The target is the helicase ATP-binding domain of vaccinia virus nucleoside triphosphatase I: FLGLDSMHSLLLFHETGVGKTMTTVYILKHLKDIYTNWAIILLVKKALIEDPWMNTILRYAPEITKDCIFINYDDQNFRNKFFTNIKTINSKSRICVIIDECHNFISKSLIKEDGKIRPTRSVYNFLSKTIALKNHKMICLSATPIVNSVQEFTMLVNLLRPG

The starting binder is a nanobody, numbered sequentially along its chain: EVKLVESGGGLVQPGGSLRLSCAASGGIFGFSAMGWYRQTPGKQRDLVADISSGGRTNYGDSVKGRFTISRDNTKNTVYLQMNSLKPEDTAVYYCARSNSGRLAPDESLYDYWGQGTQVTVSS

Predicted complex (target, then binder):
């Protein structure tokens, strides 16, 4: 699906385990054959970066390791790390964004206390307005298909819709 | 748990040489860019050298031609060979590791840091 120019995003639902990681790595391996100039941004919780993600990539698609940028979206400096990494990517490159446990990412982007905008919300806004509107790819993974509110569902749909 | 342990620092005369080593434990070393930074008291850390997972290198202007960064993925170790040492090279040298295989534009993209090893260049 993501190999077509008209296809921008995919939502993967898996209960648990290596299945969603394997499926994503397989898709990335296929996209590598299509794209010569690209970057892969993986938004993943710290505990999952090495296993399953790095381990699966090294085992099944070692040729894409140089294209991967891992960012822990629970990092206190997440916003800065995300935008600093974006600046390193050639403006003509295709970008493929992977969001693991995307329901958690969306929930963190939505929570407002005292009216303040969370740092993850600024990254969400960039993804939904900039990446989704360009000829880039987005893959969202969730172990649970359920979001907690209409607002969370709307935010998920905005990430997945082509512009 | 990722740990980075620097070694090989010490006292050396101007014009001398040292080889720093950084042993990485935990994590997947071959996936990561590695770097050496240095800091003198009261100053910001400066890039000395870094090396991508694929072996591409970058050097700070003040050390280019004198220092060589290398890595041994079988030993999970990154090295800094320092030749023609000058008193201005005196600093604490820190090993750094990224969650990316690409060279970082600044220190904020290095996710793990060692404790540092002192290098002193003095007669």

The site spans several target helices and a strand. The binder's CDR1 loop sets Ile28 and Phe31 against a hydrophobic patch around target Met54 and Leu58, while CDR3 covers a more polar stretch from target Lys81 to Thr88. All structures and binding outcomes here are computed, not measured. Each round alters the best design so far, called the template.

## Round 1: Arg97→Asn and Asn99→Tyr

In CDR3, Arg97 grazes target Glu50, and Asn99 hardly reaches target Ile49, Met54 and Phe70. As a result of these substitutions, predicted affinity rises, and both enter the template.

Tyr99 packs against target Ile49 and Met54, Asn97 makes no lasting contact, and binder Arg102 engages target Thr88 more closely. An aromatic ring plausibly suits this hydrophobic surface, though neither substitution is tested alone.

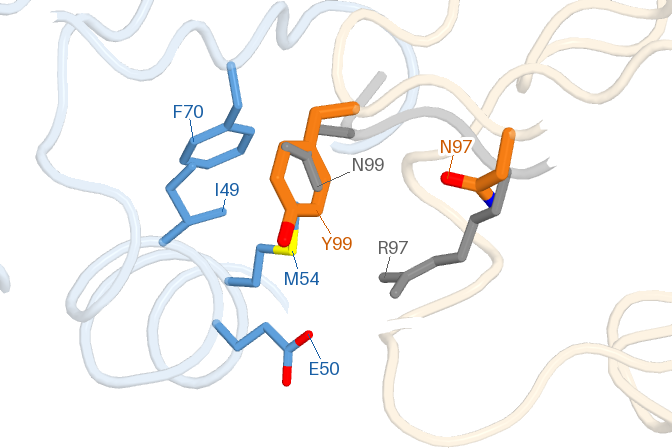
Arg97→Asn and Asn99→Tyr near target Ile49, Glu50, Met54 and Phe70, with old side chains gray, new ones orange and target residues blue. In every panel, a dashed line is a polar contact in that particular model; the discussion ignores those that don't recur across predictions.

## Round 2: Gly30→Arg

Gly30, in CDR1, only brushes target Thr65. The short version: likely better binding, so Arg30 is kept.

The arginine lies against target Leu58. It may help through both its long carbon chain and its positive tip, although no charged partner is evident.

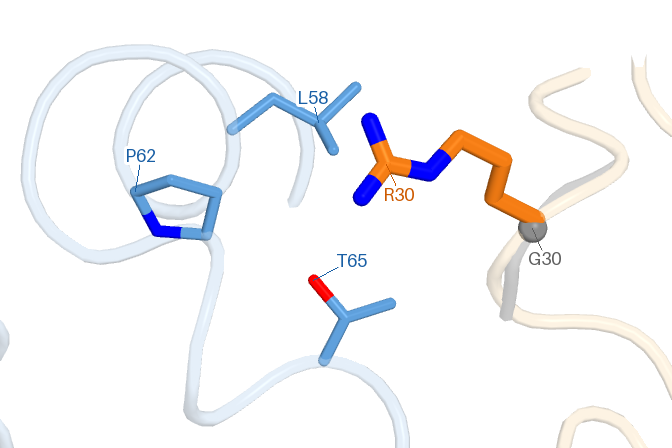
Gly30→Arg beside target Leu58, Pro62 and Thr65.

## Round 3: Ser100→Trp and Arg102→Asn

In CDR3, Ser100 hydrogen-bonds to target Asn85, while Arg102 rests on target Ile69 and Thr88 and hydrogen-bonds to the latter. For this variant, the predicted result is a large loss of binding relative to the template.

Trp100 makes only glancing contacts, Asn102 keeps just Ile69, and binder Tyr99 loses its backbone hydrogen bond with target Phe70. Tryptophan may be too bulky, asparagine too short, or both.

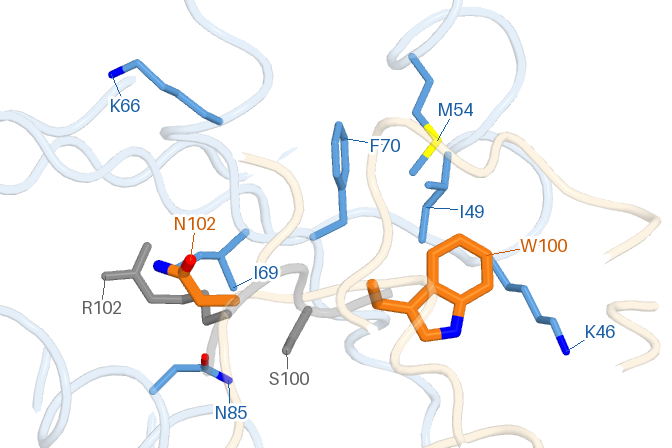
Ser100→Trp and Arg102→Asn near target Ile69, Phe70 and Asn85, with the old binder laid onto the new pose.

## Round 4: Arg102→Tyr and Leu109→Tyr

Arg102 holds target Ile69 and Thr88, and Leu109, further along CDR3, leans on target Thr84 and Asn85. The modelled interface after these substitutions is much less stable.

Tyr109 gains hydrogen bonds to target Asn80 and Thr84, but Tyr102 gives up Ile69 and the bonds to Thr88. Binder Tyr99 also loses its bonds to target Glu50 and Phe70. The new contacts apparently cannot repay those losses.

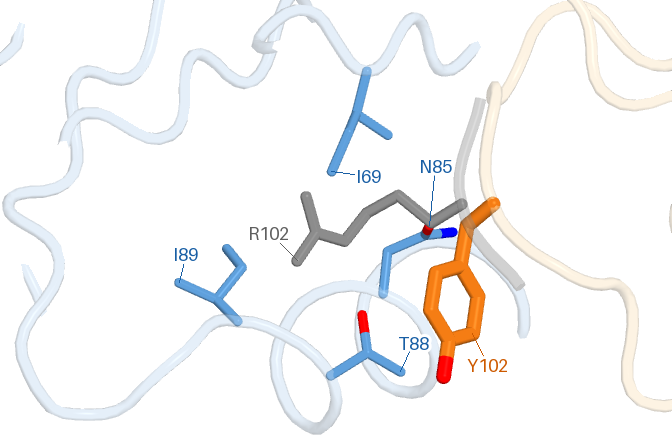
Arg102→Tyr beside target Ile69, Asn85, Thr88 and Ile89.

## Round 5: Gly27→Arg and Leu103→Pro

Gly27 in CDR1 skims target Glu50, and Leu103 in CDR3 skims target Thr88. The variant gains predicted affinity and becomes the template.

Arg27 hydrogen-bonds to target Asn55, packs against target Leu58 and bonds to Glu50 through its own backbone. Pro103 has no stable contact, but binder Ser108 and Leu109 now reach target Asn77, while binder Ile28 and Tyr99 shed some contacts. The gain could reflect arginine's reach, a loop stiffened by proline, or both.

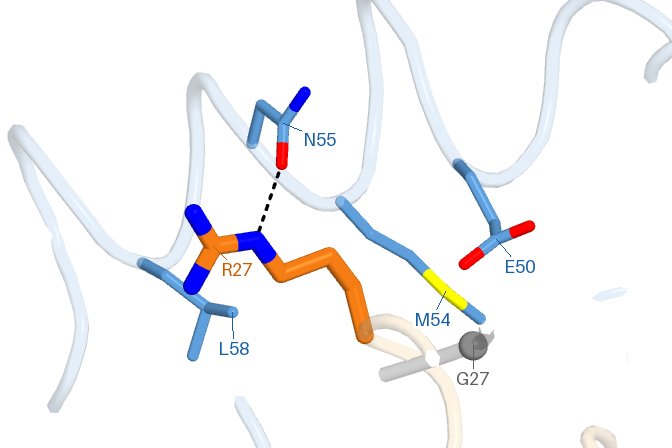
Gly27→Arg near target Glu50, Asn55 and Leu58, with the old binder laid onto the new pose.

## Round 6: Arg102→Asn and Leu109→Ser

Arg102 still grips target Ile69 and Thr88, and Leu109 now sits on target Asn77 and Lys81. With both replaced, predicted binding deteriorates sharply.

Both new side chains merely graze the target, and hydrogen bonds to target Phe70 and Asn77 disappear elsewhere. These shorter residues probably cannot span the gap.

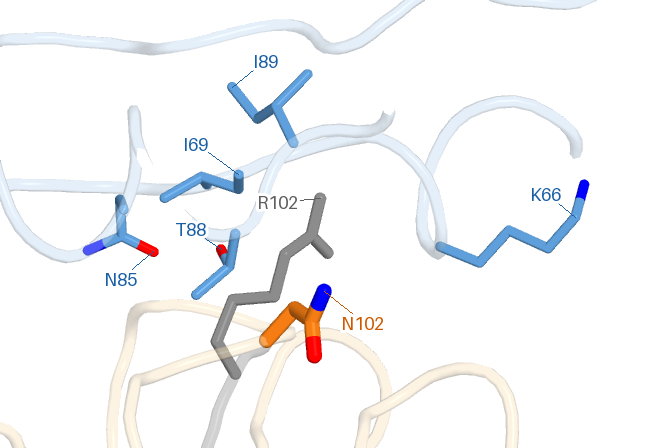
Arg102→Asn beside target Ile69, Asn85 and Thr88.

## Round 7: Phe31→Met and Tyr110→Ile

Phe31 nestles among target Met54, Ile57, Leu58, Thr65, Cys68 and Phe70, while Tyr110 in CDR3 brushes target Lys81. As a result of the pair, much predicted affinity is lost.

Met31 touches the same residues and Ile110 nothing consistently, while binder Arg27 and Ser100 lose hydrogen bonds. A flexible chain may fill the patch less well than a ring, or Tyr110 may support its loop.

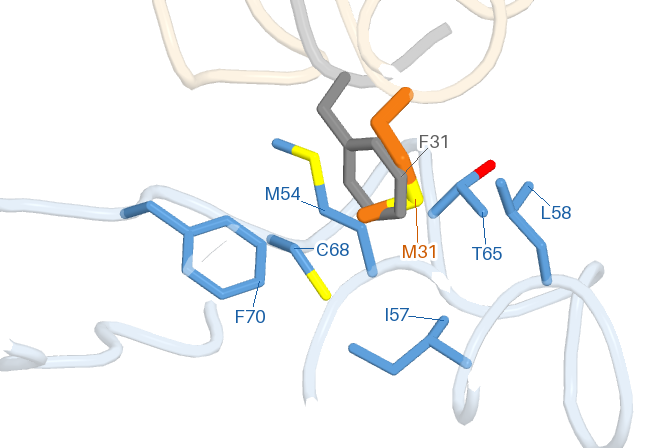
Phe31→Met among target Met54, Ile57, Leu58 and Phe70.

## Round 8: Pro105→Ala and Tyr110→Met

In CDR3, Pro105 rests on target Thr84, and Tyr110 just reaches target Lys81. In short: likely much worse binding.

Ala105 loses Thr84, Met110 stays marginal, and hydrogen bonds to target Phe70 and Thr88 go, although one forms to target Asn80. Such scattered changes suggest a shift in loop shape, which either substitution could cause.

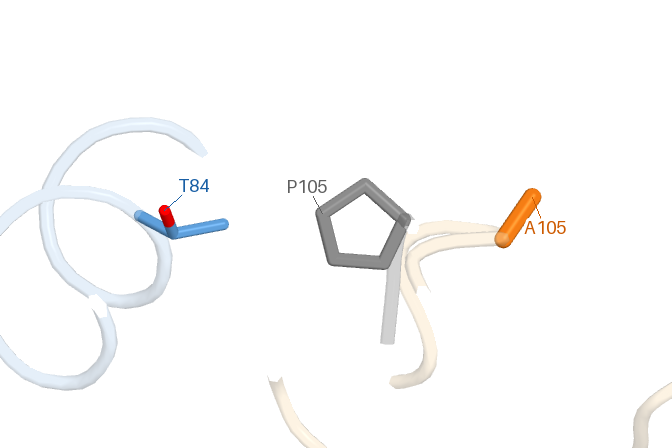
Pro105→Ala beside target Thr84.

## Round 9: Leu109→Gly and Asp111→Leu

Leu109 contacts target Asn77 and Lys81. Its CDR3 neighbor Asp111 forms a salt bridge with that lysine, despite lying near the like-charged target Asp75. When binding is modelled, the result is a large loss relative to the template.

The variant cannot be placed reliably on the target. Removing packing and a salt bridge together probably outweighs any relief from charge repulsion.

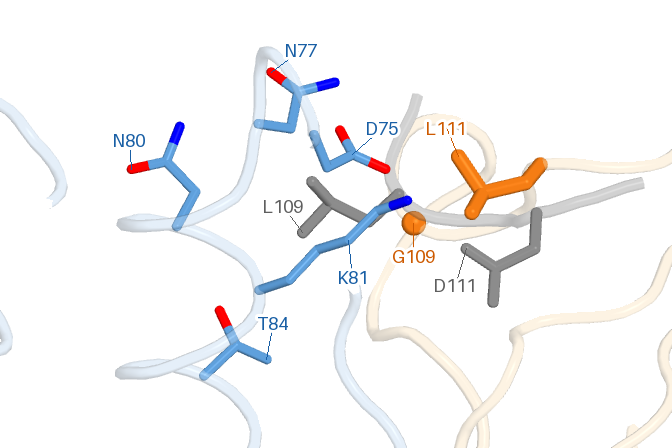
Leu109→Gly and Asp111→Leu near target Asp75, Asn77 and Lys81, with the variant laid onto the template's pose.

## Round 10: Leu109→Val and Tyr112→Trp

Leu109 lies against target Asn77 and Lys81, and Tyr112, at the end of CDR3, against target Lys46. The resulting interface is predicted to be far less stable.

Trp112 keeps Lys46, but Val109 scarcely reaches Lys81, and packing on target Thr84 and Thr88 is lost elsewhere. Valine's shorter reach is a plausible cause, though the larger tryptophan may contribute.

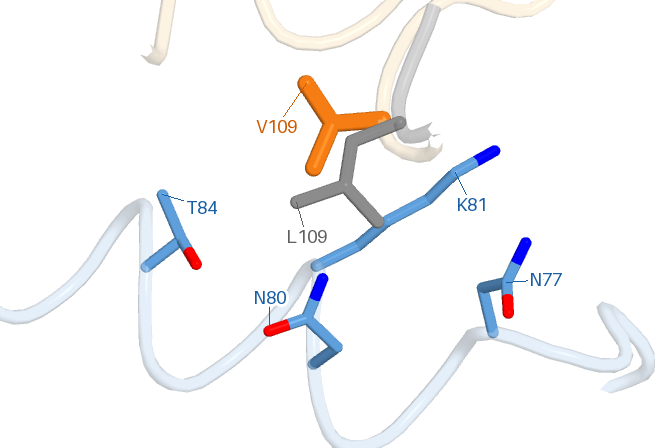
Leu109→Val beside target Asn77, Asn80, Lys81 and Thr84.

## Round 11: Ser100→Phe

Ser100 offers a hydrogen bond to target Asn85. The phenylalanine variant loses much of its predicted affinity.

No convincing bound arrangement emerges. Because this substitution stands alone, it suggests that the position needs a small polar residue and lacks room for a ring.

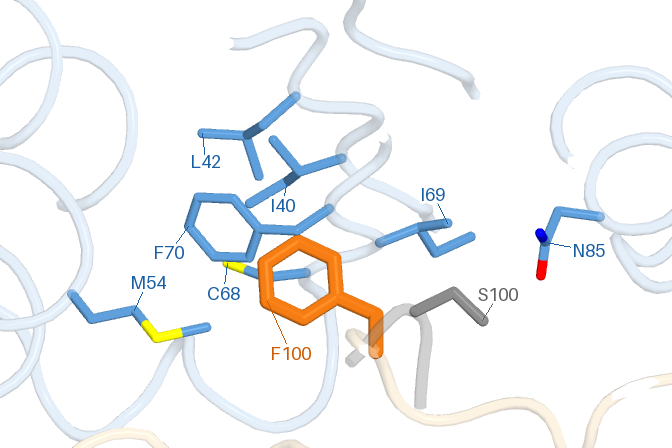
Ser100→Phe near target Ile69, Phe70 and Asn85, with the variant laid onto the template's pose.

## Round 12: Ser53→Tyr and Ser100→Phe

Ser53, in the binder's CDR2, grazes target Lys66, while Ser100 bonds to target Asn85. With both made aromatic, predicted binding deteriorates steeply versus the template.

The binder's placement is again uncertain. Phe100 was enough to do that alone, and Tyr53 does not rescue it.

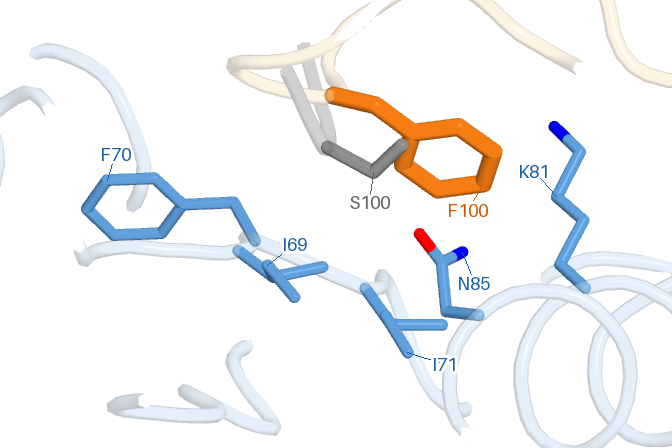
Ser100→Phe beside target Ile69, Phe70, Ile71, Lys81 and Asn85.

## Round 13: Arg102→Lys

Arg102 packs against target Ile69 and Thr88 and hydrogen-bonds to the threonine. As a result of this charge-preserving substitution, predicted affinity falls, though less steeply than in the paired substitutions here.

Lys102 still touches and bonds to Thr88 but loses Ile69. Charge alone seems insufficient, and arginine's broad, flat tip may be what bridges both residues.

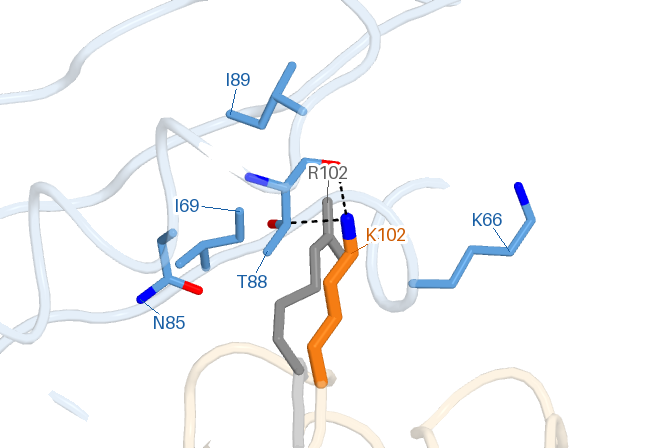
Arg102→Lys beside target Ile69, Asn85 and Thr88.

## Round 14: Phe31→Pro

Phe31 fills the patch lined by target Met54, Ile57, Leu58 and Phe70. The short version: likely far worse binding.

There is no dependable model of this complex. Proline presumably leaves the patch unfilled and may also bend CDR1.

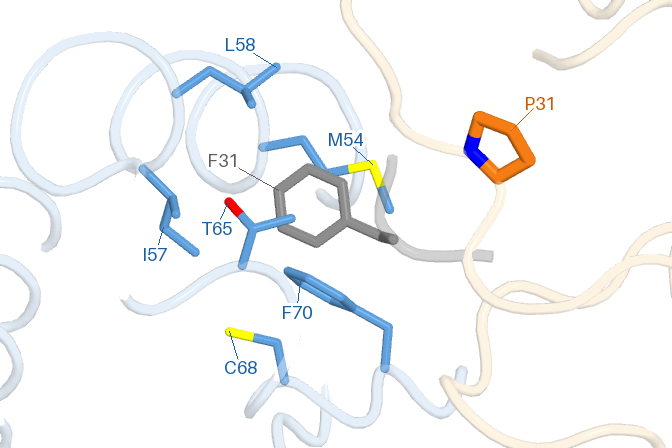
Phe31→Pro among target Met54, Leu58 and Phe70, with the variant laid onto the template's pose.

## Round 15: Arg30→Ile and Pro105→Gln

In the current template, Arg30 only skims target Leu58 and Thr65, while Pro105 sits on target Thr84. The computed result for binding is a large loss.

Ile30 packs against Leu58, but Gln105 finds no steady partner, and hydrogen bonds to target Phe70 and Asn77 vanish. Losing either proline's rigidity or arginine's charge could be responsible.

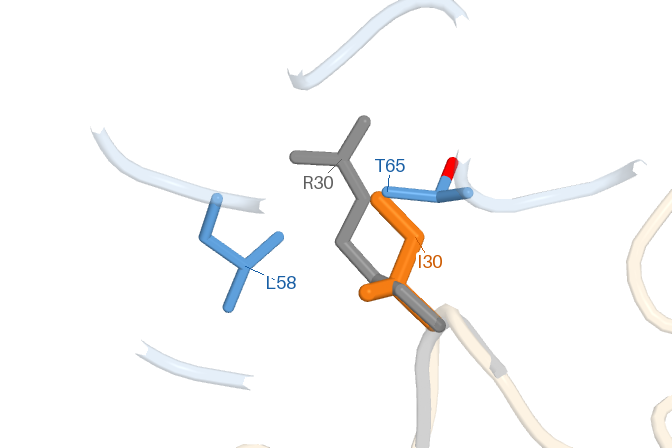
Arg30→Ile beside target Leu58 and Thr65.

## Round 16: Arg30→Glu

This substitution reverses the charge of Arg30, which lightly touches target Leu58 and Thr65. The interface afterward is expected to be much less stable.

Glu30 packs against Leu58, so that contact alone is not enough, and binder Tyr99 loses its backbone bond to target Phe70. A preference for positive charge is plausible, but the local contacts do not explain it.

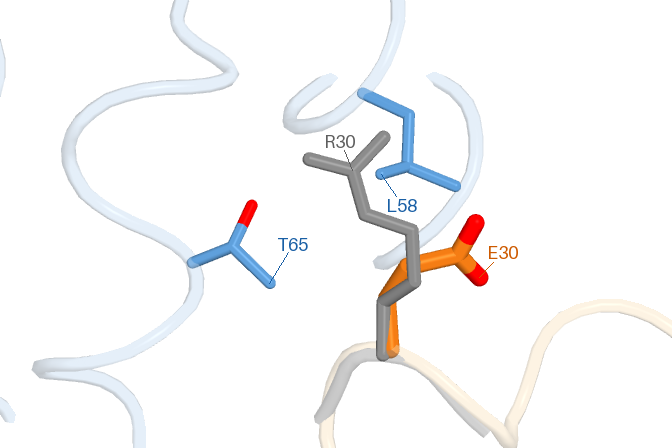
Arg30→Glu beside target Leu58 and Thr65.

## What this target wants

The best design is the Round 5 template, carrying Gly27→Arg, Gly30→Arg, Arg97→Asn, Asn99→Tyr and Leu103→Pro. It is predicted to bind far better than the start, through a confidently modelled interface.

Its sequence: EVKLVESGGGLVQPGGSLRLSCAASGRIFRFSAMGWYRQTPGKQRDLVADISSGGRTNYGDSVKGRFTISRDNTKNTVYLQMNSLKPEDTAVYYCANSYSGRPAPDESLYDYWGQGTQVTVSS

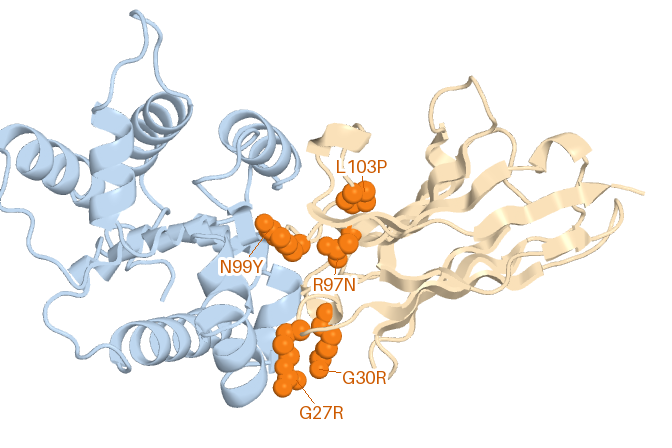
The final complex, with the target pale blue, the binder pale orange and side chains that differ from the start as orange spheres.

In CDR1, the predictions favor an aromatic Phe31 on the hydrophobic patch, supported by Ile28 and arginines at 27 and 30. In CDR3, they favor Tyr99 against target Ile49 and Phe70, a small polar Ser100 at target Asn85, and Arg102 bridging target Ile69 and Thr88. They also favor keeping the hydrophobic Leu109 and acidic Asp111 around target Lys81, along with Pro105 and Tyr110, though that evidence comes only from paired substitutions.

They argue against large rings at binder position 100, proline at 31, negative charge at 30 and even a conservative replacement of Arg102. Many variants predicted to be weaker also lose the backbone bond between binder Tyr99 and target Phe70, so it is worth checking after a substitution in either loop.